The starting design was an antibody Fv set against the helices and neighbouring loops of a YCII-related domain-containing protein from Actinomycetes.

Target: MASFIFIYRAGPDPIPPSRLAENREAWRAWNVALHEDYGIRTAHGKLVTSDGVTESDGQVRGASMVEFDSMEAALEVARRSPNLAFGGTVEVLQEY

Starting design: VH: QVQLVQSGAEVKKPGASVKVSCKAFGYTFTRRGIHWVRQAPGQGLEWVGWIRPRDGKTNYAQKFQGRVTMTRDTSISTAYMELSRLRSDDTAVYYCARDKTYAHALDIWGQGTMVTVSS VL: DIQMTQSPSSVSASVGDRVTIACRASESILEYVNWYQQRPGKAPQLLIYAADLLQSGVPSRFSGSGSGTDFTLTINSLQPEDFATYYCQQFVRGIGTFGGGTKLEIK

Computed backbone of the complex, before any changes:
Amino acid sequence: MASFIFIYRAGPDPIPPSRLAENREAWRAWNVALHEDYGIRTAHGKLVTSDGVTESDGQVRGASMVEFDSMEAALEVARRSPNLAFGGTVEVLQEY
Amino acid sequence: QVQLVQSGAEVKKPGASVKVSCKAFGYTFTRRGIHWVRQAPGQGLEWVGWIRPRDGKTNYAQKFQGRVTMTRDTSISTAYMELSRLRSDDTAVYYCARDKTYAHALDIWGQGTMVTVSS
Amino acid sequence: DIQMTQSPSSVSASVGDRVTIACRASESILEYVNWYQQRPGKAPQLLIYAADLLQSGVPSRFSGSGSGTDFTLTINSLQPEDFATYYCQQFVRGIGTFGGGTKLEIK
């Protein structure tokens, strides 16, 4: 059993207005299905470097913290993410 | 090995309370939810409620609101369900079950605790 | 609360048969249905989660399908140990519910 972070990134295309309600319901159900605690959505962000602060590129749209028995189990579940169905990606990161 | 071990059978009179324990082995207790499910003799499964051991958050089926309390002691990896104001139709086997996380599937079940409510 | 309706309530079948059990949710639960087997006198055991994912250690003759409100559990080539009661379950709004069960009996 290990902890994982799912990082959700936007796809190249915006979600069509006709699918926005479907998208919201899919995400609500997904967040409940994973674990009640650990979903966030991001609104905007800043990038901090040794040279200063700039705007984030906005690609990261949220994250989930979840527990699975293995990376393989985490990947099987991540493939079901609504973010994939709406054109984005899910990066699966395992806790040390 | 992963397992949930429950306390032994209880016989109670109407109006009393019962507290069933569920001790977890073989996994990090605070990282998975615990559900309580009961089954009256000859009947189907009935969800009673759920507790998150990390912080003690609970949800209960509406039928049990006001009569059930779920708690846990993380130092001994044990969850508890207390049902008060018992009546004869509370006679059932009470199971604890571990939440798998995804889909809230119940992947590990305790052996069950028979609670009998009779005069 | 979301109600789960199973059908049939019982079914008689022979070893080697293909059996299909249905579960209907009162509102969409997307793919978030789980299936359990309970043998007489035993605790339930998880078979299928999230409509069609097979729990570790469950034989491949078990499969699940469905989305939205209508779901099925299929047992291919029924074995003697499969005579049990089967339940569907959901938890999509933070309150769990089970179907009424389907008892699978030997013919």

Residues are numbered sequentially along each chain. CDR-H3 lay against target residues W30, V32 to H35, and V77. Heavy-chain arginines paired with target D37, E67 and D69, while the light chain touched helical residues including A29 and R80. All structures and outcomes here were computed, with each predicted complex judged at its interface, and none was measured.

## Variant 1

Heavy-chain Y27M and Y102L replaced tyrosines that touched, respectively, target M1 and a hydrophobic patch of target W30, A33, L34 and V77. The variant ranked worse than the start and could not be placed reliably. Lost aromatic packing at either site may have been responsible.

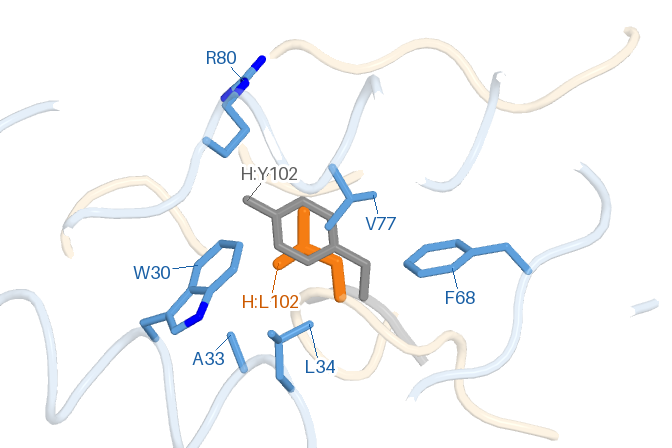
Heavy-chain Y102L is shown near target W30, L34 and V77, with the old side chain gray, the new one orange and target residues blue. Only one of the repeated predictions is pictured each time, with dashes for its possible hydrogen bonds; the description keeps to bonds found in a majority of the models.

## Variant 2

Heavy-chain A103L changed a residue bonded backbone to backbone with target A33, and light-chain V92E changed one that grazed target R28 and V32. This was a far poorer predicted binder, with no dependable pose. Leucine may have crowded the close backbone approach, although the new charge could also have mattered.

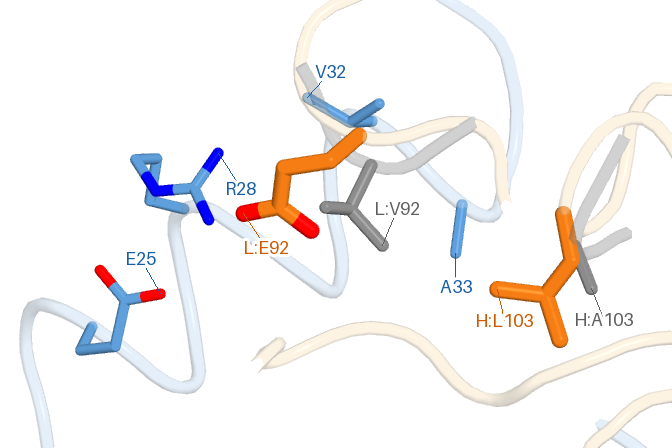
Light-chain V92E and heavy-chain A103L are overlaid on the earlier pose beside target R28, V32 and A33.

## Variant 3

Heavy-chain R54M replaced the salt-bridge partner of target D37, and heavy-chain Y102M replaced the ring on the hydrophobic patch. The variant ranked far worse. Its placement was uncertain, plausibly because a charge pair and ring packing were removed together.

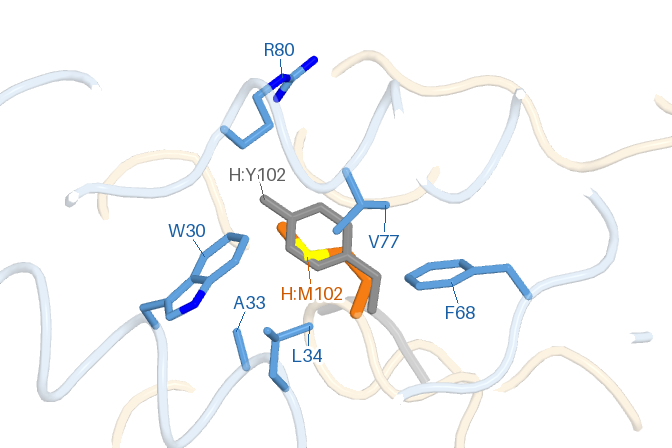
Heavy-chain Y102M is shown against target W30, A33, L34 and V77.

## Variant 4

Light-chain L30Y and F91V altered a leucine resting on target A29 and a phenylalanine brushing target V32. The modelled interface improved, and this became the working design.

The tyrosine covered target A26 as well as A29, while the valine remained marginal. Heavy-chain W50 gained target H35 and heavy-chain Y102 reached target R80, although heavy-chain Y27 left target M1. A broad ring probably suited the flat, alanine-rich helix face, but neither substitution was tested alone.

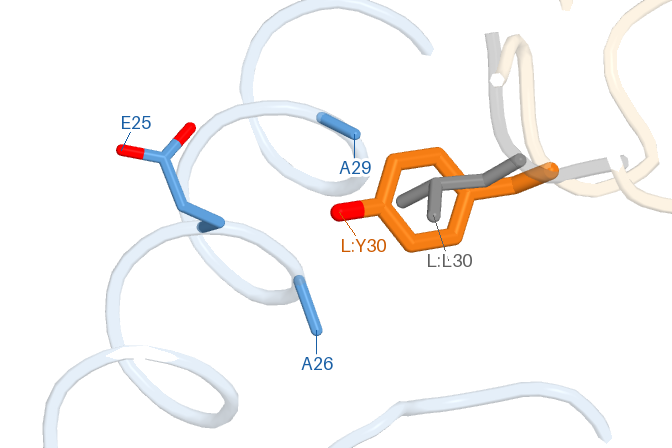
Light-chain L30Y is shown beside target E25, A26 and A29.

## Variant 5

Heavy-chain K100G removed a side chain that scarcely reached target D69, and heavy-chain Y102F removed the hydroxyl from the ring on the patch. The pair ranked better and was carried forward.

The glycine backbone hydrogen-bonded to target H35, and phenylalanine kept the tyrosine's contacts. Heavy-chain T101 gained target M1 and F68, while heavy-chain W50 lost target H35. Glycine may have let the loop settle, and phenylalanine may have avoided burying a polar group.

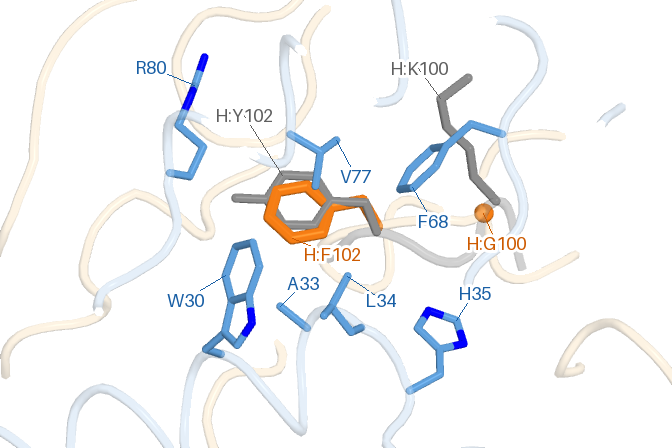
Heavy-chain Y102F and K100G are shown with target W30, L34, H35 and V77.

## Variant 6

Heavy-chain T101D and F102T changed the threonine lying on target M1 and F68 and the adjacent ring on the patch. The result ranked far below the working design, and no reliable pose emerged. A carboxylate and a small polar side chain were probably poor partners for these nonpolar surfaces.

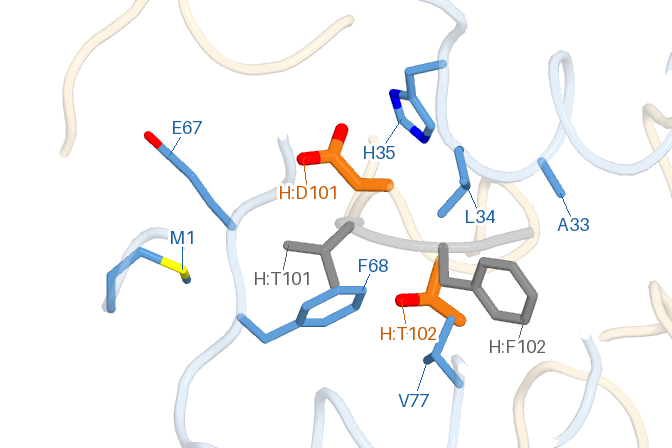
Heavy-chain F102T and T101D are overlaid on the earlier pose near target M1, L34, F68 and V77.

## Variant 7

Heavy-chain F102M and light-chain Y30M replaced the rings on the patch and on target A26 and A29, respectively. The modelled interface deteriorated sharply. Heavy-chain M102 lost target L34 and R80, whereas light-chain M30 kept its neighbours and added target E25. Flexible methionine apparently could not reproduce the packing of a rigid ring at one or both sites.

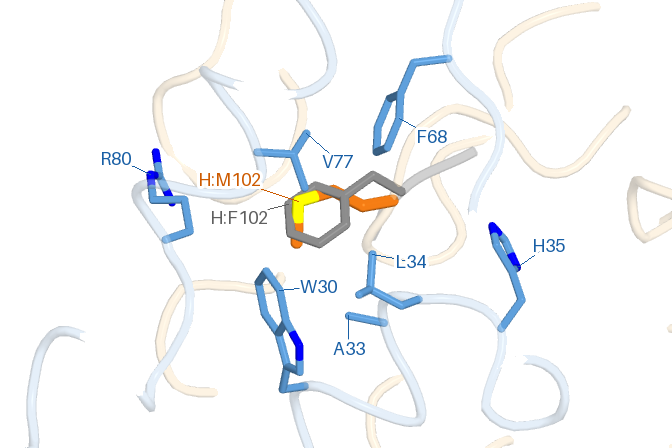
Heavy-chain F102M is shown among target W30, L34, V77 and R80.

## Variant 8

Heavy-chain F102I, on the patch, accompanied light-chain L53H, where leucine had rested against target E76 and R80. The variant was a much poorer predicted binder and lacked a trustworthy pose. Branched isoleucine may have fitted the patch badly, and the more polar histidine may have disturbed packing nearby.

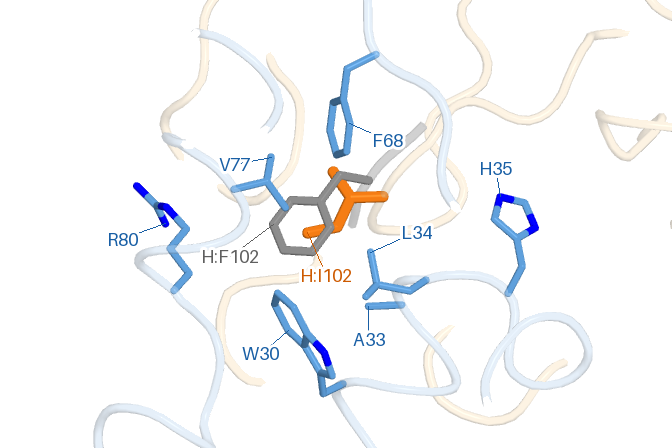
Heavy-chain F102I is shown with target W30, A33, L34 and V77.

## Variant 9

Heavy-chain D99A shortened a residue lying against target H35, and light-chain V91F restored the original ring where valine had skimmed target V32. This better predicted binder became the working design.

The phenylalanine now packed against target V32, while the alanine only brushed target H35. The gain may have come from added hydrophobic contact, from removing a charge that was costly to bury, or both.

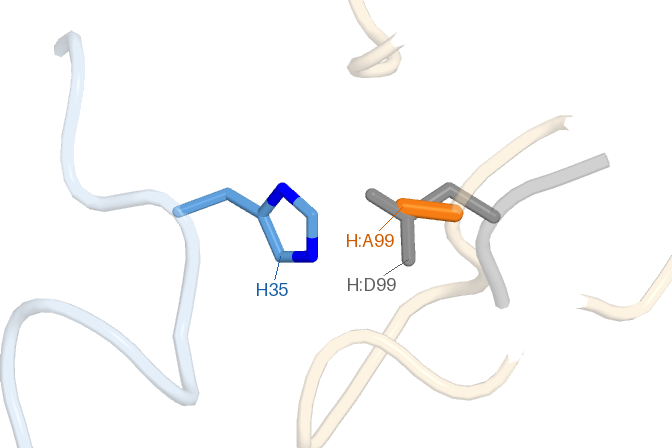
Heavy-chain D99A is shown beside target H35.

## Variant 10

Heavy-chain R54K and F102L changed the arginine paired with target D37 and the ring on the patch. The variant ranked worse. Lysine held no steady contact, and leucine retained only target A33 and V77. Preserving charge and hydrophobicity seemed insufficient without the original reach and shape.

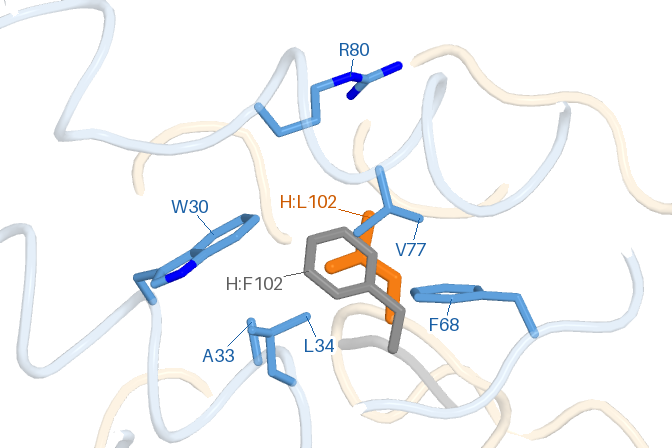
Heavy-chain F102L is shown near target W30, A33, L34 and V77.

## Variant 11

Heavy-chain T101Y enlarged a residue touching target M1, E67 and F68, and light-chain G94Y enlarged one grazing target V32. The ranking was essentially unchanged, so the working design stayed.

Heavy-chain Y101 traded target E67 for packing and a hydrogen bond with D69, and light-chain Y94 lay against target V32. Light-chain R93 lost its salt bridge to target E25, perhaps offsetting these gains.

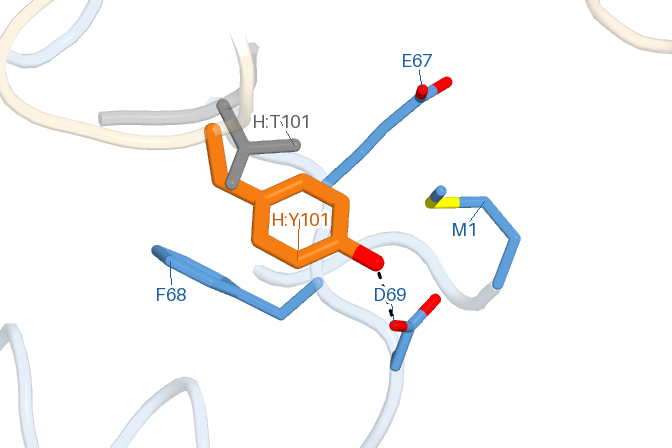
Heavy-chain T101Y is shown with target M1, E67, F68 and D69.

## Variant 12

Heavy-chain F102W and light-chain F91W enlarged the rings on the patch and on target V32. The modelled interface deteriorated greatly. The tryptophans kept the old contacts except target R80, but heavy-chain H104 lost its hydrogen bond and packing with target V32, and heavy-chain R54 stopped packing against target D37. The extra bulk probably displaced neighbouring residues.

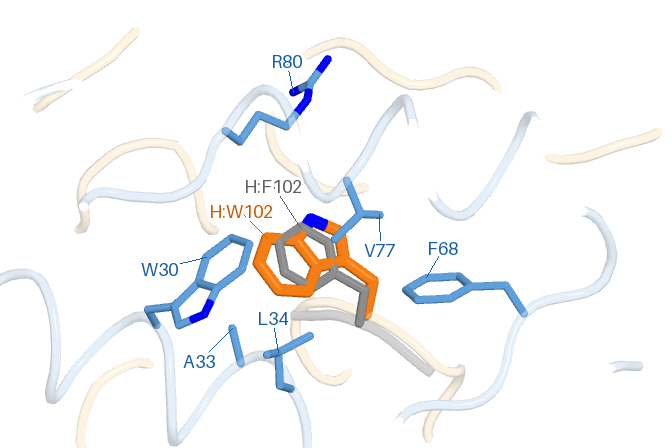
Heavy-chain F102W is shown among target W30, L34, V77 and R80.

## Variant 13

Heavy-chain G33T added a side chain where glycine had hardly touched target H35, and heavy-chain F102V shrank the residue on the patch. This was a poorer predicted binder. Threonine remained marginal, and valine touched only target F68 and V77, likely being too short to span the patch. A new hydrogen bond from heavy-chain T101 to the target E67 backbone did not compensate.

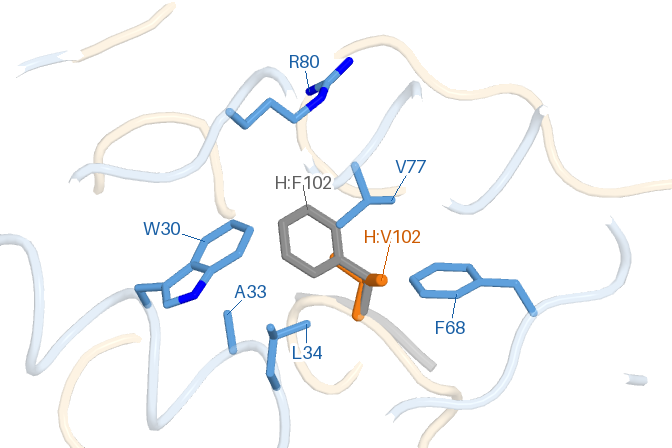
Heavy-chain F102V is shown with target W30, L34, F68 and V77.

## Variant 14

Light-chain D52N and R93Y neutralized the salt-bridge partners of target R80 and E25, respectively. The variant ranked about level with the working design and was not kept. Asparagine hydrogen-bonded to target R80, tyrosine lay on target R28 and A29, and light-chain V92 also reached A29. These contacts may have balanced the lost charge pairs.

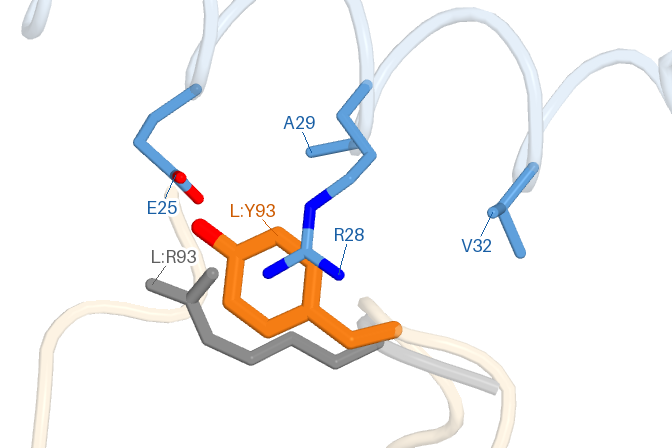
Light-chain R93Y is shown beside target E25, R28, A29 and V32.

## Variant 15

Heavy-chain T101M replaced the threonine on target M1, E67 and F68, and light-chain A50W enlarged a residue whose backbone bonded to target R80. The variant ranked far worse.

Methionine made only glancing contacts. Tryptophan kept the backbone bond and covered target W30, V77 and R80, while heavy-chain F102 lost R80. The rings may have competed for one surface, though the lost threonine packing could also explain the result.

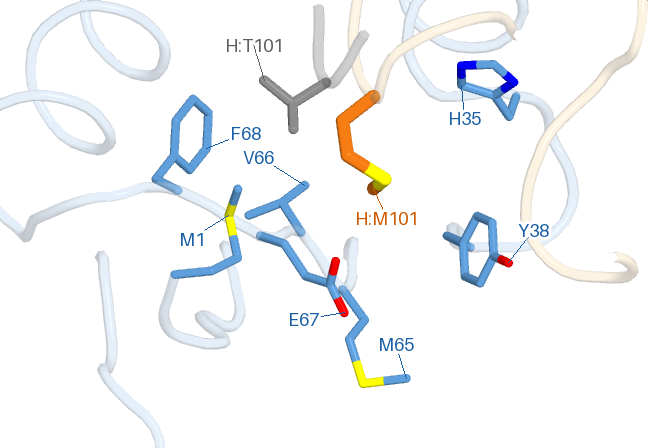
Heavy-chain T101M is shown near target M1, H35, E67 and F68.

## Variant 16

Heavy-chain F102M, on the patch, accompanied heavy-chain H104N, where histidine had touched target V32 and H35 and bonded to the V32 backbone. The modelled interface deteriorated.

Methionine again lost target L34 and R80, and asparagine kept the hydrogen bond without the packing. Heavy-chain G100 also lost its bond to target H35. Both rings probably supplied a fit that their replacements lacked.

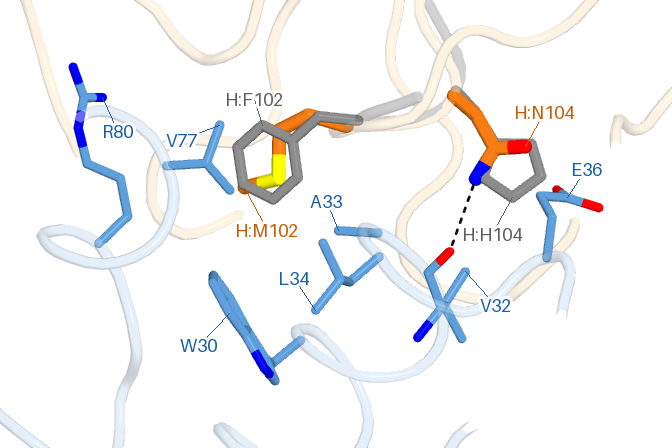
Heavy-chain F102M and H104N are shown with target W30, V32, L34 and V77.

## The final design

Variant 9 was best overall and ranked far better than the start. It carried heavy-chain D99A, K100G and Y102F and light-chain L30Y, with light-chain F91 restored.

Final design: VH: QVQLVQSGAEVKKPGASVKVSCKAFGYTFTRRGIHWVRQAPGQGLEWVGWIRPRDGKTNYAQKFQGRVTMTRDTSISTAYMELSRLRSDDTAVYYCARAGTFAHALDIWGQGTMVTVSS VL: DIQMTQSPSSVSASVGDRVTIACRASESIYEYVNWYQQRPGKAPQLLIYAADLLQSGVPSRFSGSGSGTDFTLTINSLQPEDFATYYCQQFVRGIGTFGGGTKLEIK

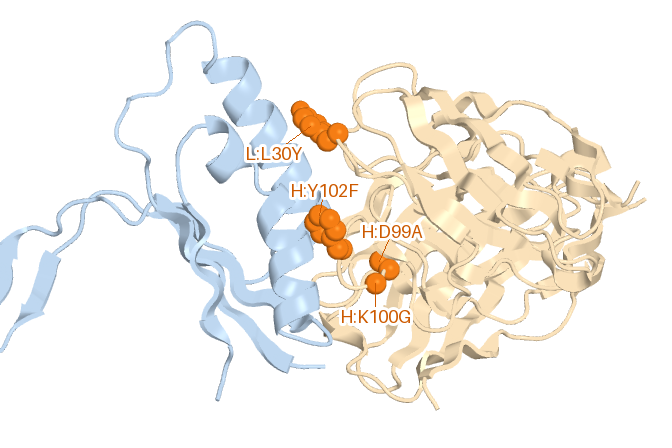
The final complex is shown with the target pale blue, the binder pale orange and side chains differing from the start as orange spheres.

Because substitutions came in pairs, the preferences of single positions remained inferences. The predictions favored phenylalanine at heavy-chain 102, spanning target W30, A33, L34, V77 and R80. Around it they favored compact heavy-chain residues (A99, G100, T101 and A103), with backbone bonds to target H35 and A33, and heavy-chain H104 against target V32. Light-chain aromatics Y30, Y32 and F91 covered the helix from target A26 to A33.

At the edges, heavy-chain R31 paired with target E67, and heavy-chain R52 and R54 with target D37. The charges at light-chain 52 and 93 appeared replaceable when other contacts formed. The predictions disfavored variants with aliphatic, small polar or oversized residues at heavy-chain 102, aspartate or methionine at heavy-chain 101, loss of heavy-chain R54, or added bulk at heavy-chain 103 and light-chain 50 and 91.